Student: The target's chain ends in a leucine, and that very last residue lies in the site an antibody Fv is designed to bind. The protein is a peptidoglycan binding-like domain-containing protein from Hyphomicrobiaceae.

The target sequence is: MPCRPGSGPVEVCDGPPIRSNLRRGDNNDQVKTLQCTLKTYYGADLEVDGDFGRGTQAAVRAFQKKNGLSADGVVGNKTLEALL

The starting Fv is: VH: QVQLQQSDAELVKPGASVKISCKASGYTYNAFIIHWVKQKPEQGLEWIGYIISLNGRTKYNEKFKGKATLTADKSSSTAYMQLNSLTSEDSAVYFCKMKLLRYWGQGTTLTVSS VL: DIVMTQSQKFMSTSLGNRVSVTCKASQNINAYLAWFQQKPGQSPKTLIYSASNRLSGVPDRFTGSGSGTDFTLTINNVQSEDLAEYFCQQYNSNPLTFGGGTKLEIK

This is the structural model for those sequences.
């Protein structure tokens, strides 16, 4: 069975730790960890595919708004602090 | 303001089991992760494992598999750690903490004495 | 398991001085290191994450540095309330592991 996008039930997020400065256009395993974290712990409706696209940006903005942060869609230090 | 309230100190005999609770309040999301940490006097801290409140999924430090069992009750926002087959080596302060880096409980002192 | 070593178990200093607490990882942990402060009888408190990022509310006299295997927590202008034990913790990989701690005393 070929690898499938992360559309299954809520999963444990065991990828590399999220770093600061993740943003739209990034494609890597840290983005997978971010997507999993937003999906699992913060209720985002996201595919865990490692591609920081429009959907991931919207989920980050929603998280930022709920946490009283500037909703720029970029995982800066303040957003990372709130996530961790 | 997030608070983690742990159950009271326990004094138990060797061979018994104990269940320590950690109740979360002030958290506005449906799911949270609770880590458990052991601290013995004059020793460092040891990570026991974590549990995700939403689905009960766990990850354990291999050292604590069979010793600790982590559970959660999502409806009461409470995580639990059961420690089995207690010996004097289990005497310690046990902390719960929410997330990797933030929100520590006040600690629960476990004393195992004959 | 990644072993975290804090080679100094005790350090003594005077008010106003600068002290450095060191932490060494047994293998590369990039910058995935946190520093905790624990005062007697209290729960630990996070000071630094990602090796150098101060948590909100932590005084700027606390600074973290290093990457890879060698890390330092520096306390500038030591205050009486800094009397505590300091632990490093790696979160690069499971199991999460802590250094053995460094107790800071003020003479």
């Amino acid at each position: 069975m070929p690898c499938r996008p992360g559309s299954g039930p809520v999963e444990v997020c065991d990828g590399p730790p999220i770093r600061s400065n993740l943003r739209r256009g990034d494609n890597n395993d840290q983005v997978k960890t971010l997507q999993c974290t937003l999906k699992t712990y913060y209720g985002a409706d996201l595919e865990v595919d490692g591609d920081f696209g429009r959907g991931t940006q919207a989920a980050v903005r929603a998280f930022q708004k709920k946490n009283g942060l500037s909703a720029d869609g970029v995982v800066g230090n303040k957003t990372l602090e709130a996530l961790l | 303001q997030v608070q983690l309230q742990q159950s009271d100190a326990e004094l138990v005999k060797p061979g018994a089991s104990v269940k320590i609770s950690c109740k979360a309040s002030g958290y506005t999301y449906n799911a949270f992760i609770i880590h458990w940490v052991k601290q013995k006097p004059e020793q460092g801290l040891e990570w026991i494992g974590y549990i995700i409140s939403l689905n009960g999924r766990t990850k354990y430090n291999e050292k604590f598999k069979g010793k600790a069992t982590l559970t959660a009750d999502k409806s009461s926002s409470t995580a639990y750690m059961q420690l089995n087959s207690l010996t004097s080596e289990d005497s310690a302060v046990y902390f719960c903490k929410m997330k990797l880096l933030r929100y520590w409980g006040q600690g629960t002192t476990l004393t195992v004495s004959s | 398991d990644i072993v975290m070593t804090q080679s100094q178990k005790f350090m003594s200093t005077s008010l106003g001085n600068r002290v450095s607490v060191t932490c060494k990882a047994s293998q590369n942990i990039n910058a995935y290191l946190a520093w905790f402060q624990q005062k007697p009888g209290q729960s630990p408190k996070t000071l630094i994450y990602s090796a150098s990022n101060r948590l909100s509310g932590v005084p700027d006299r606390f600074t973290g540095s290093g990457s890879g295997t060698d890390f330092t927590l520096t306390i500038n202008n030591v205050q009486s309330e800094d009397l505590a034990e300091y632990f490093c913790q790696q979160y690069n990989s499971n199991p999460l592991t802590f250094g053995g701690g460094t107790k800071l005393e003020i003479k």

How do I read the trials?

Tutor: All structures and binding effects here are computed, not measured. Each trial is compared with the working design, the best so far. Numbering runs sequentially along each chain rather than following an antibody scheme. Residues called heavy or light are the antibody's, and their partners are the target's.

Student: What does the first trial, heavy Y50F with heavy K99M, do?

Tutor: Predicted affinity decreases sharply. In the starting design, heavy Tyr50 hydrogen-bonds to Asp14, while heavy Lys99 in CDR-H3 bonds to Tyr42 and the Ala82 backbone and lies against that terminal Leu84. The mutations remove the hydroxyl and amine responsible for those bonds. The variant cannot be placed reliably, and either loss could be the cause.

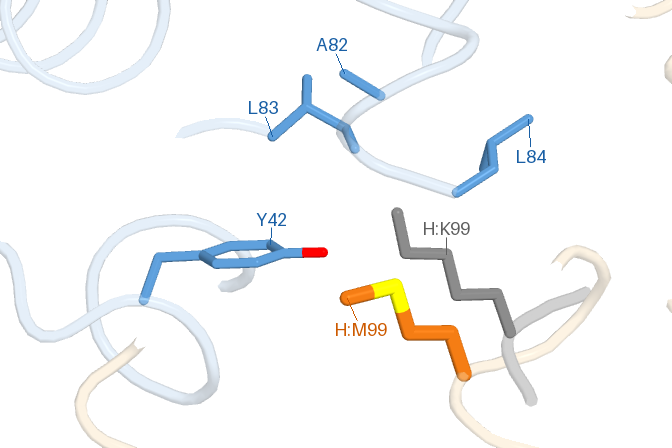
Heavy K99M is shown with target Tyr42, Ala82 and Leu84, the old side chain gray, the new one orange and the target's residues blue. The close-ups each come from a single predicted structure, whose polar contacts are dashed; the text counts only contacts that most of the models share.

Student: And heavy I33R with light N94K?

Tutor: Predicted binding is improved. Heavy Ile33 in CDR-H1 only rests against Tyr41. Arginine keeps that contact, hydrogen-bonds to Tyr41 and the Val12 backbone, and forms a salt bridge with Asp14. Light Lys94 in CDR-L3 also pairs with Asp14, which the asparagine merely grazes. Positive charge seems to suit this carboxylate, though the credit cannot be divided. Both mutations enter the working design.

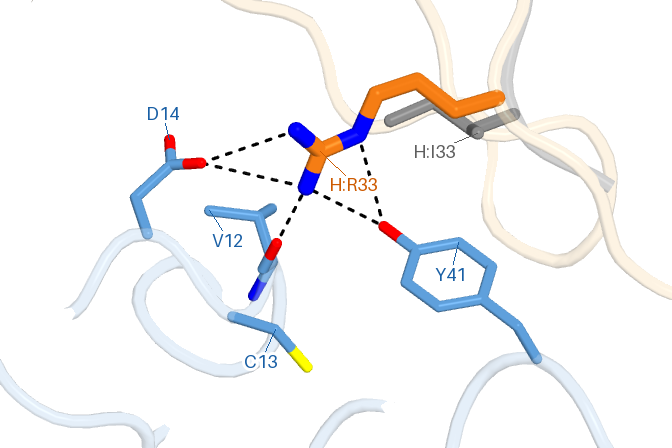
Heavy I33R is shown with target Val12, Asp14 and Tyr41.

Student: What about heavy Y29R?

Tutor: It is predicted to destabilize the complex severely. Heavy Tyr29 in CDR-H1 nestles against Tyr42, Phe63 and Lys66 and hydrogen-bonds to Asn67. Arginine finds no lasting partner. A ring probably fits this partly aromatic patch better than a flexible cation beside a lysine.

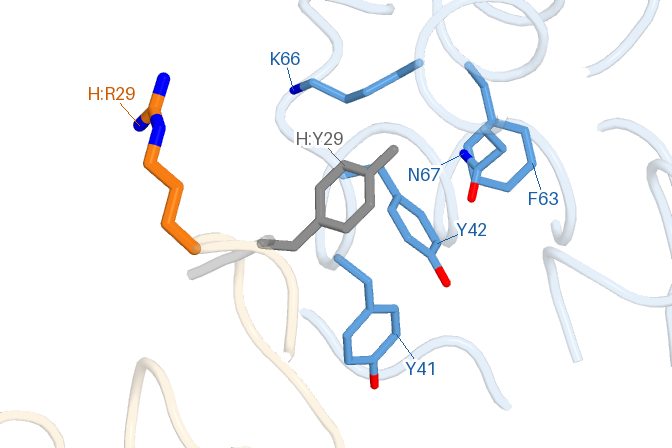
Heavy Y29R is shown with target Tyr42, Phe63, Lys66 and Asn67.

Student: How does light Y32K with light Y49Q fare?

Tutor: This is expected to be a much weaker binder. Light Tyr32 in CDR-L1 covers Pro17 and bonds to Gln30. Light Tyr49, a framework residue, lies along Leu80 and Glu81 and bonds to the Asn77 backbone. Losing both rings may remove too much contact surface, but the variant's position is too uncertain to say.

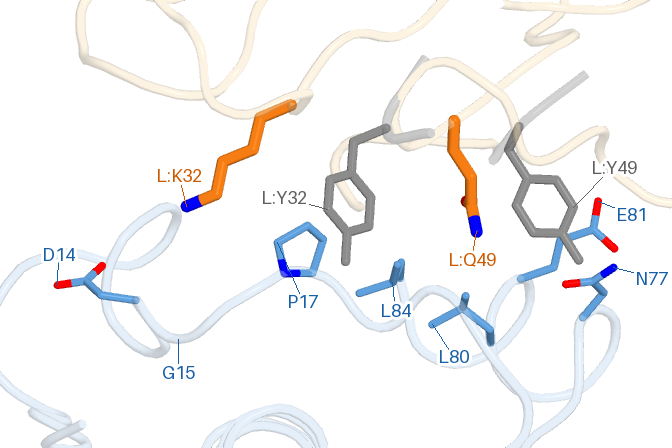
Light Y49Q and Y32K are shown with target Pro17, Asn77, Leu80 and Glu81.

Student: What happens with heavy L101N?

Tutor: Predicted binding is reduced. Heavy Leu101 in CDR-H3 holds Leu84 through nonpolar contact and a hydrogen bond between their backbones. The small, polar asparagine hardly reaches it, suggesting that the side chain helps seat the backbone.

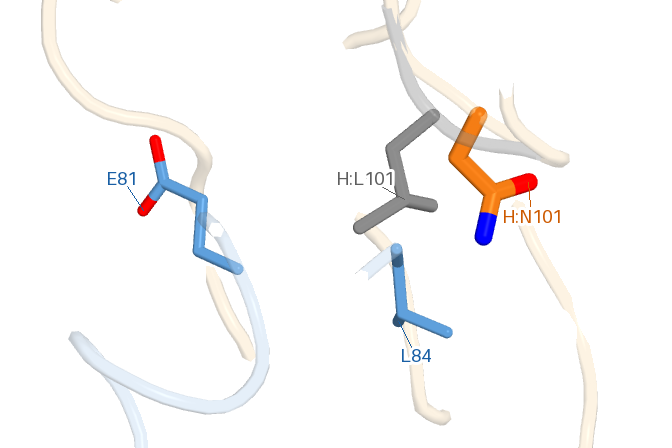
Heavy L101N is shown with target Glu81 and Leu84.

Student: And heavy K99Y with light N53Q?

Tutor: The pair is predicted to weaken binding greatly. Tyrosine replaces the lysine that ties together Tyr42, Ala82 and Leu84, and glutamine lengthens light Asn53 in CDR-L2, which bonds to Asn77. No dependable arrangement emerges, so the new contacts are unknown.

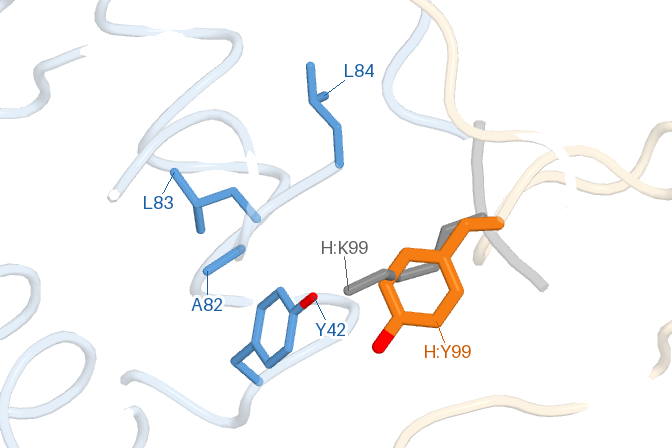
Heavy K99Y is shown with target Tyr42, Ala82 and Leu84.

Student: What comes of heavy L100I with light Y49R?

Tutor: Predicted affinity decreases steeply. Heavy Leu100 also holds Leu84 by backbone and side chain, whereas isoleucine only brushes it, perhaps because it branches closer to the backbone. Light Arg49 bonds to Asn77 and still meets Leu80, but loses the tyrosine's contact with Glu81. Light Tyr32 lets go of Gln30 as well. Either mutation could be responsible.

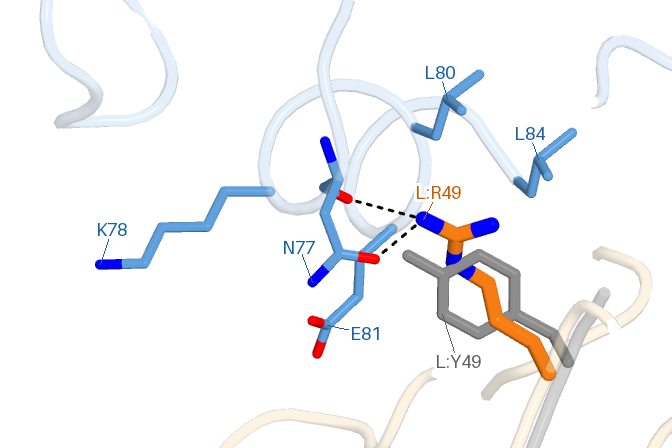
Light Y49R is shown with target Asn77, Leu80 and Glu81.

Student: How about heavy A31I with light L55Y?

Tutor: That makes for a weaker predicted binder. The larger side chains keep the same partners, Tyr41 for heavy position 31 and Glu81 for light position 55. Nearby, heavy Arg102 loses its salt bridge to Glu81. Crowding is a plausible reason, though neither mutation is tested alone.

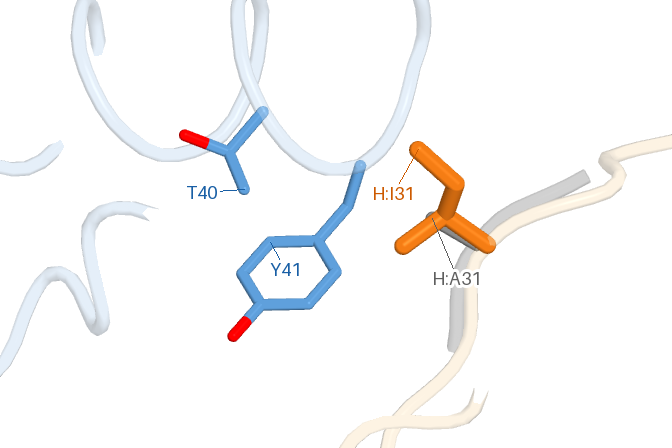
Heavy A31I is shown with target Thr40 and Tyr41.

Student: What does heavy K99R with heavy L101T do?

Tutor: It is predicted to destabilize the complex heavily. Both original residues touch Leu84. Arginine keeps the charge with a bulkier tip, and threonine is shorter and more polar than leucine. The variant has no trustworthy placement, so all we learn is that keeping the charge is not enough in this pair.

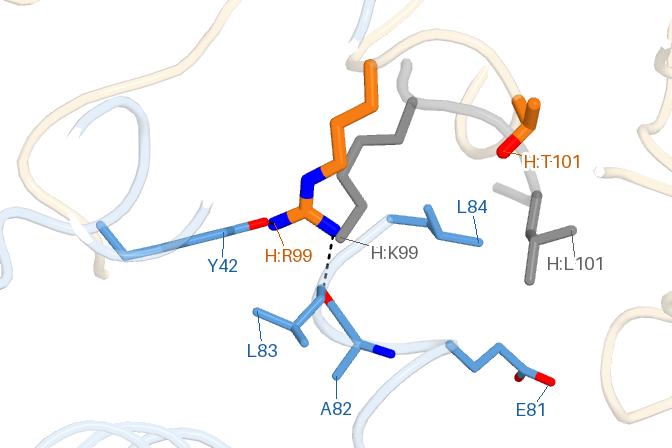
Heavy K99R and L101T are shown with target Tyr42, Ala82 and Leu84.

Student: And light Y32D?

Tutor: Predicted affinity decreases. Aspartate still touches Pro17 and trades the Gln30 bond for a salt bridge with Arg19, while heavy Leu100 loses its nonpolar contact with Leu84. The new charge pair apparently cannot make up for a broad ring against proline.

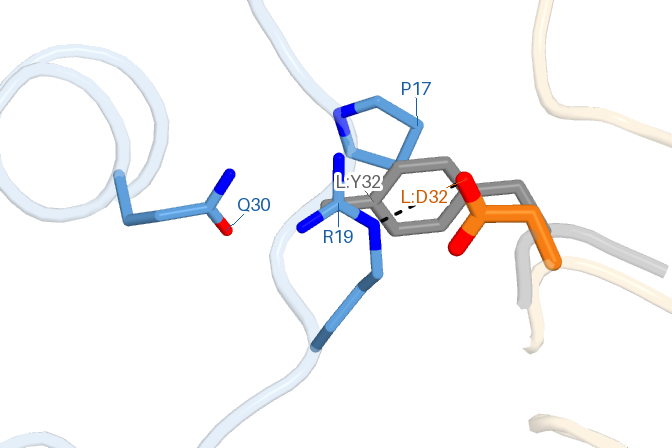
Light Y32D is shown with target Pro17, Arg19 and Gln30.

Student: What about heavy R33K?

Tutor: It is predicted to weaken binding. Lysine stays against Tyr41 but loses the Asp14 salt bridge and the hydrogen bonds to Tyr41 and Val12. Heavy Asn30 gains contacts around Thr40 and Tyr41, without compensating. Arginine's longer reach and forked tip probably matter, beyond its charge.

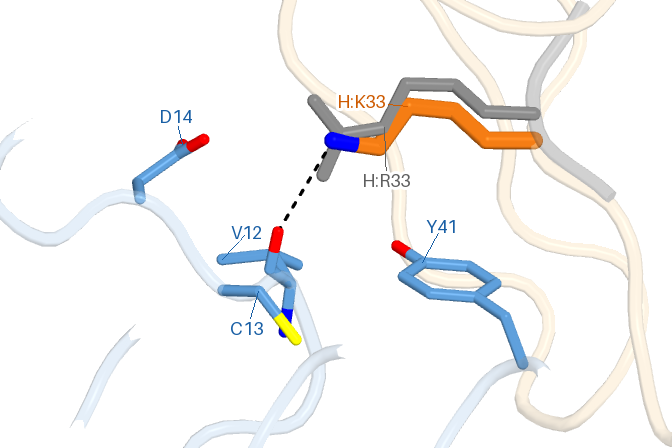
Heavy R33K is shown with target Val12, Asp14 and Tyr41.

Student: How does heavy L101I compare?

Tutor: Predicted binding is essentially unchanged. Isoleucine keeps both the backbone bond and the nonpolar contact with Leu84, although heavy Leu100 and Arg102 lose some contact. A similarly sized aliphatic residue seems acceptable here. The working design keeps leucine.

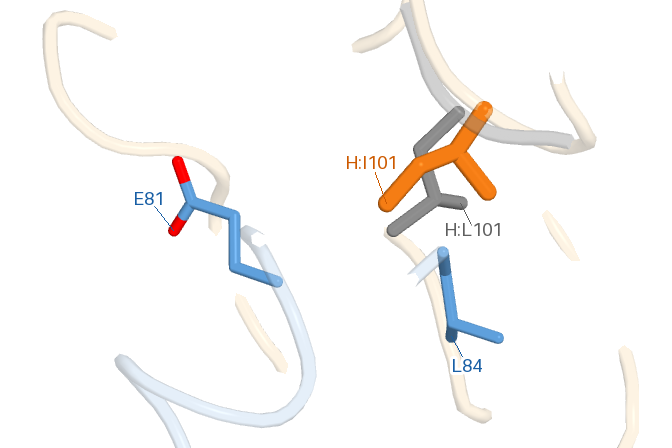
Heavy L101I is shown with target Glu81 and Leu84.

Student: And heavy Y27F?

Tutor: It is expected to be a weaker binder. Heavy Tyr27 in CDR-H1 only skims Tyr42, and phenylalanine has no persistent contact. Heavy Tyr29 slips off Lys66, and heavy Leu100 loosens against Leu84. The hydroxyl may help position the loop, but its own contacts do not explain the result.

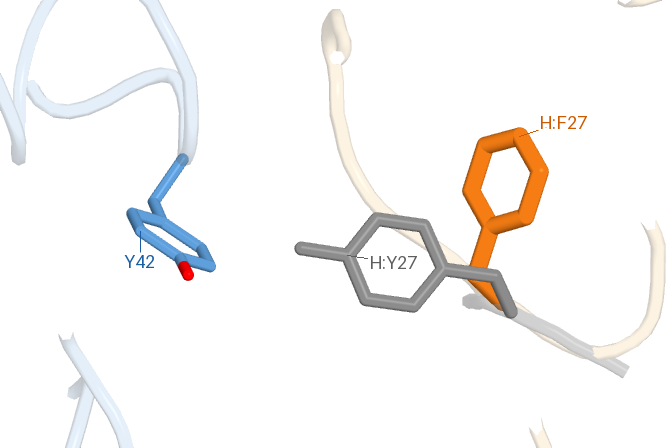
Heavy Y27F is shown with target Tyr42.

Student: What happens with heavy R33W?

Tutor: Predicted binding is reduced. Tryptophan leans on Tyr41 but makes none of arginine's polar interactions. Its bulk may also disturb its neighbors, since heavy Ala31 leaves Tyr41, heavy Tyr50 leaves Asp14 and heavy Ile52 leaves Val12.

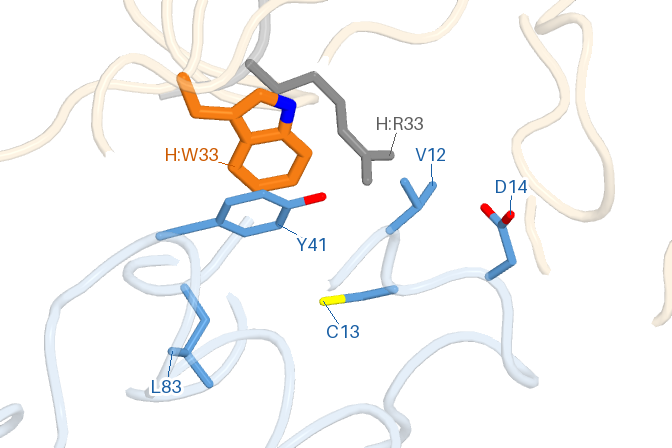
Heavy R33W is shown with target Val12, Asp14 and Tyr41.

Student: And heavy L101Y?

Tutor: Predicted affinity decreases. Tyrosine touches Leu84, but the backbone bond disappears, along with heavy Leu100's nonpolar contact. Asparagine also loses that bond while isoleucine keeps it, so the position appears to need an aliphatic side chain of about leucine's size.

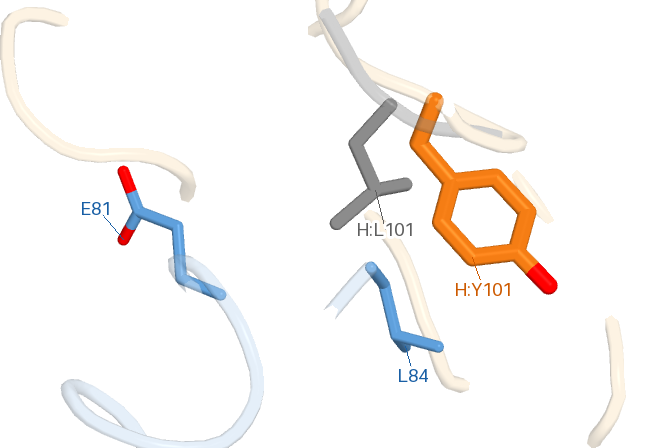
Heavy L101Y is shown with target Glu81 and Leu84.

Student: What does heavy K99V with light S56F give?

Tutor: A far weaker binder is expected. Valine cannot make lysine's bonds to Tyr42 and Ala82, and phenylalanine lacks the hydroxyl with which light Ser56 in CDR-L2 bonds to Glu81. Again the complex cannot be modelled with confidence. Every replacement of heavy Lys99 so far ends this way, which points to the lysine, though each comes with another mutation.

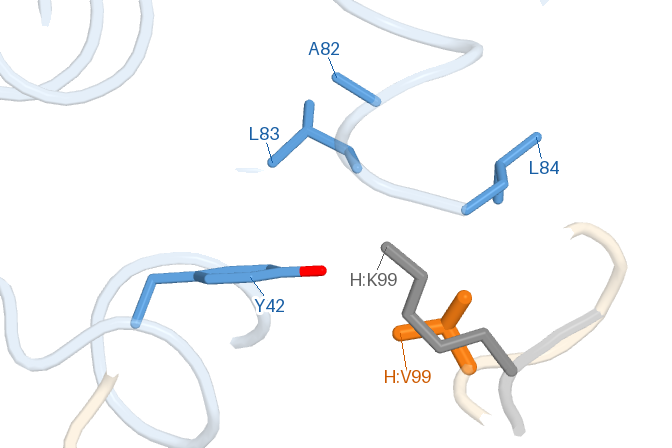
Heavy K99V is shown with target Tyr42, Ala82 and Leu84.

Student: How about light Y32F?

Tutor: It is predicted to strengthen binding, and it joins the working design. Phenylalanine keeps the ring against Pro17 and gives up the Gln30 bond. Taken with the aspartate result, this suggests that the ring is what counts. The contacts do not show why dropping the hydroxyl helps.

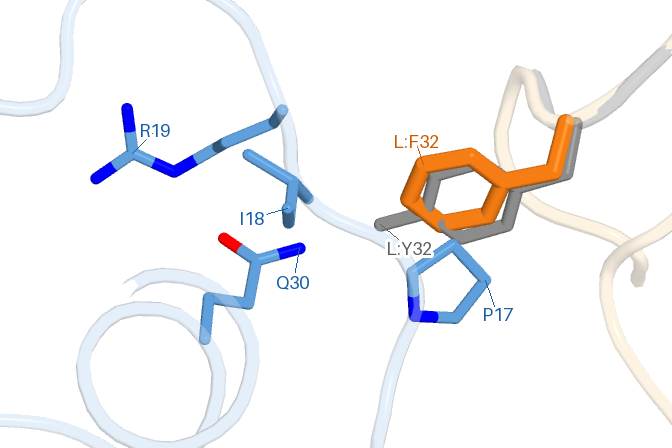
Light Y32F is shown with target Pro17 and Gln30.

Student: And heavy I52V with heavy R57Y?

Tutor: Predicted affinity increases, and both mutations are kept. In CDR-H2, heavy Val52 retains isoleucine's contact with Tyr41 but no longer reaches Val12. Heavy Arg57 touches Val12, whereas tyrosine lies across Val10 and Glu11 and hydrogen-bonds to Glu11. Heavy Arg33 loses its Val12 bond, so that bond seems dispensable. The new tyrosine contacts may explain the gain, but the two mutations are not separated.

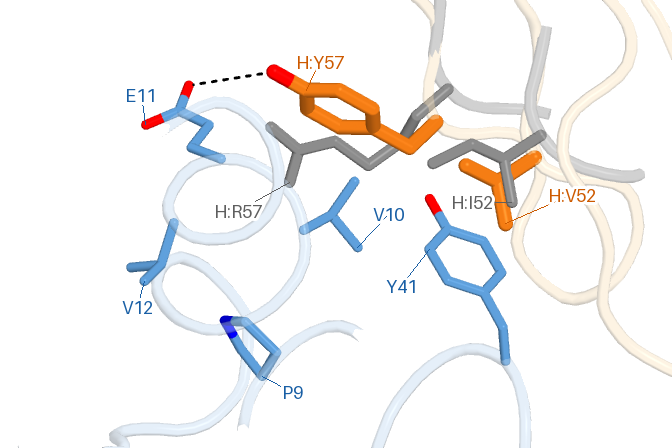
Heavy R57Y and I52V are shown with target Val10, Glu11, Val12 and Tyr41.

Student: Which design is best overall?

Tutor: This last one, combining heavy I33R, I52V and R57Y with light Y32F and N94K. It is expected to be a much stronger binder than the start, and its interface is predicted with confidence.

Its sequences are: VH: QVQLQQSDAELVKPGASVKISCKASGYTYNAFRIHWVKQKPEQGLEWIGYIVSLNGYTKYNEKFKGKATLTADKSSSTAYMQLNSLTSEDSAVYFCKMKLLRYWGQGTTLTVSS VL: DIVMTQSQKFMSTSLGNRVSVTCKASQNINAFLAWFQQKPGQSPKTLIYSASNRLSGVPDRFTGSGSGTDFTLTINNVQSEDLAEYFCQQYNSKPLTFGGGTKLEIK

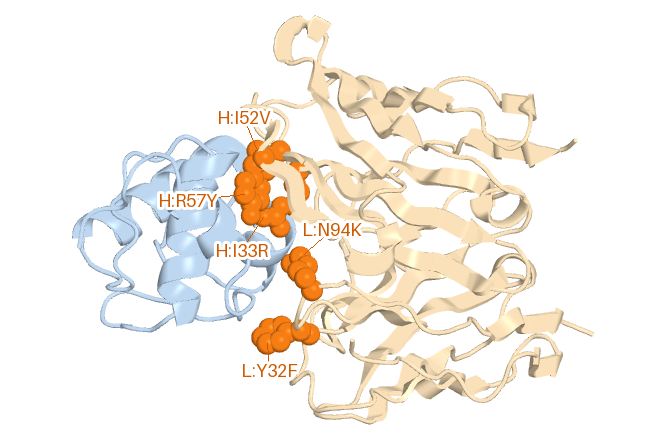
The whole final complex is shown with the target pale blue, the binder pale orange and side chains that differ from the start as orange spheres.

Student: So what does this target want from a binder?

Tutor: Around Leu84, the predictions favor heavy Lys99, Leu100 and either leucine or isoleucine at 101, with the backbone bonds intact. At Asp14 they favor heavy Arg33, which also engages Tyr41, alongside heavy Tyr50 and light Lys94. They favor rings at heavy Tyr29 against Tyr42 and Lys66, light Phe32 against Pro17, and heavy Tyr57, paired with Val52, against Val10 and Glu11. Around Glu81 they favor keeping light Tyr49, Leu55 and Ser56 and heavy Arg102. The evidence is firmest where a mutation is tested alone, at heavy 27, 29, 33 and 101 and light 32.

They disfavor swapping the rings at heavy 29 or light 32 for charged residues, removing the hydroxyl of heavy Tyr27, putting lysine or tryptophan at heavy 33, and placing a small polar or bulky aromatic residue at heavy 101. Less certainly, they argue against replacing heavy Lys99 or enlarging heavy 31 and light 55 together.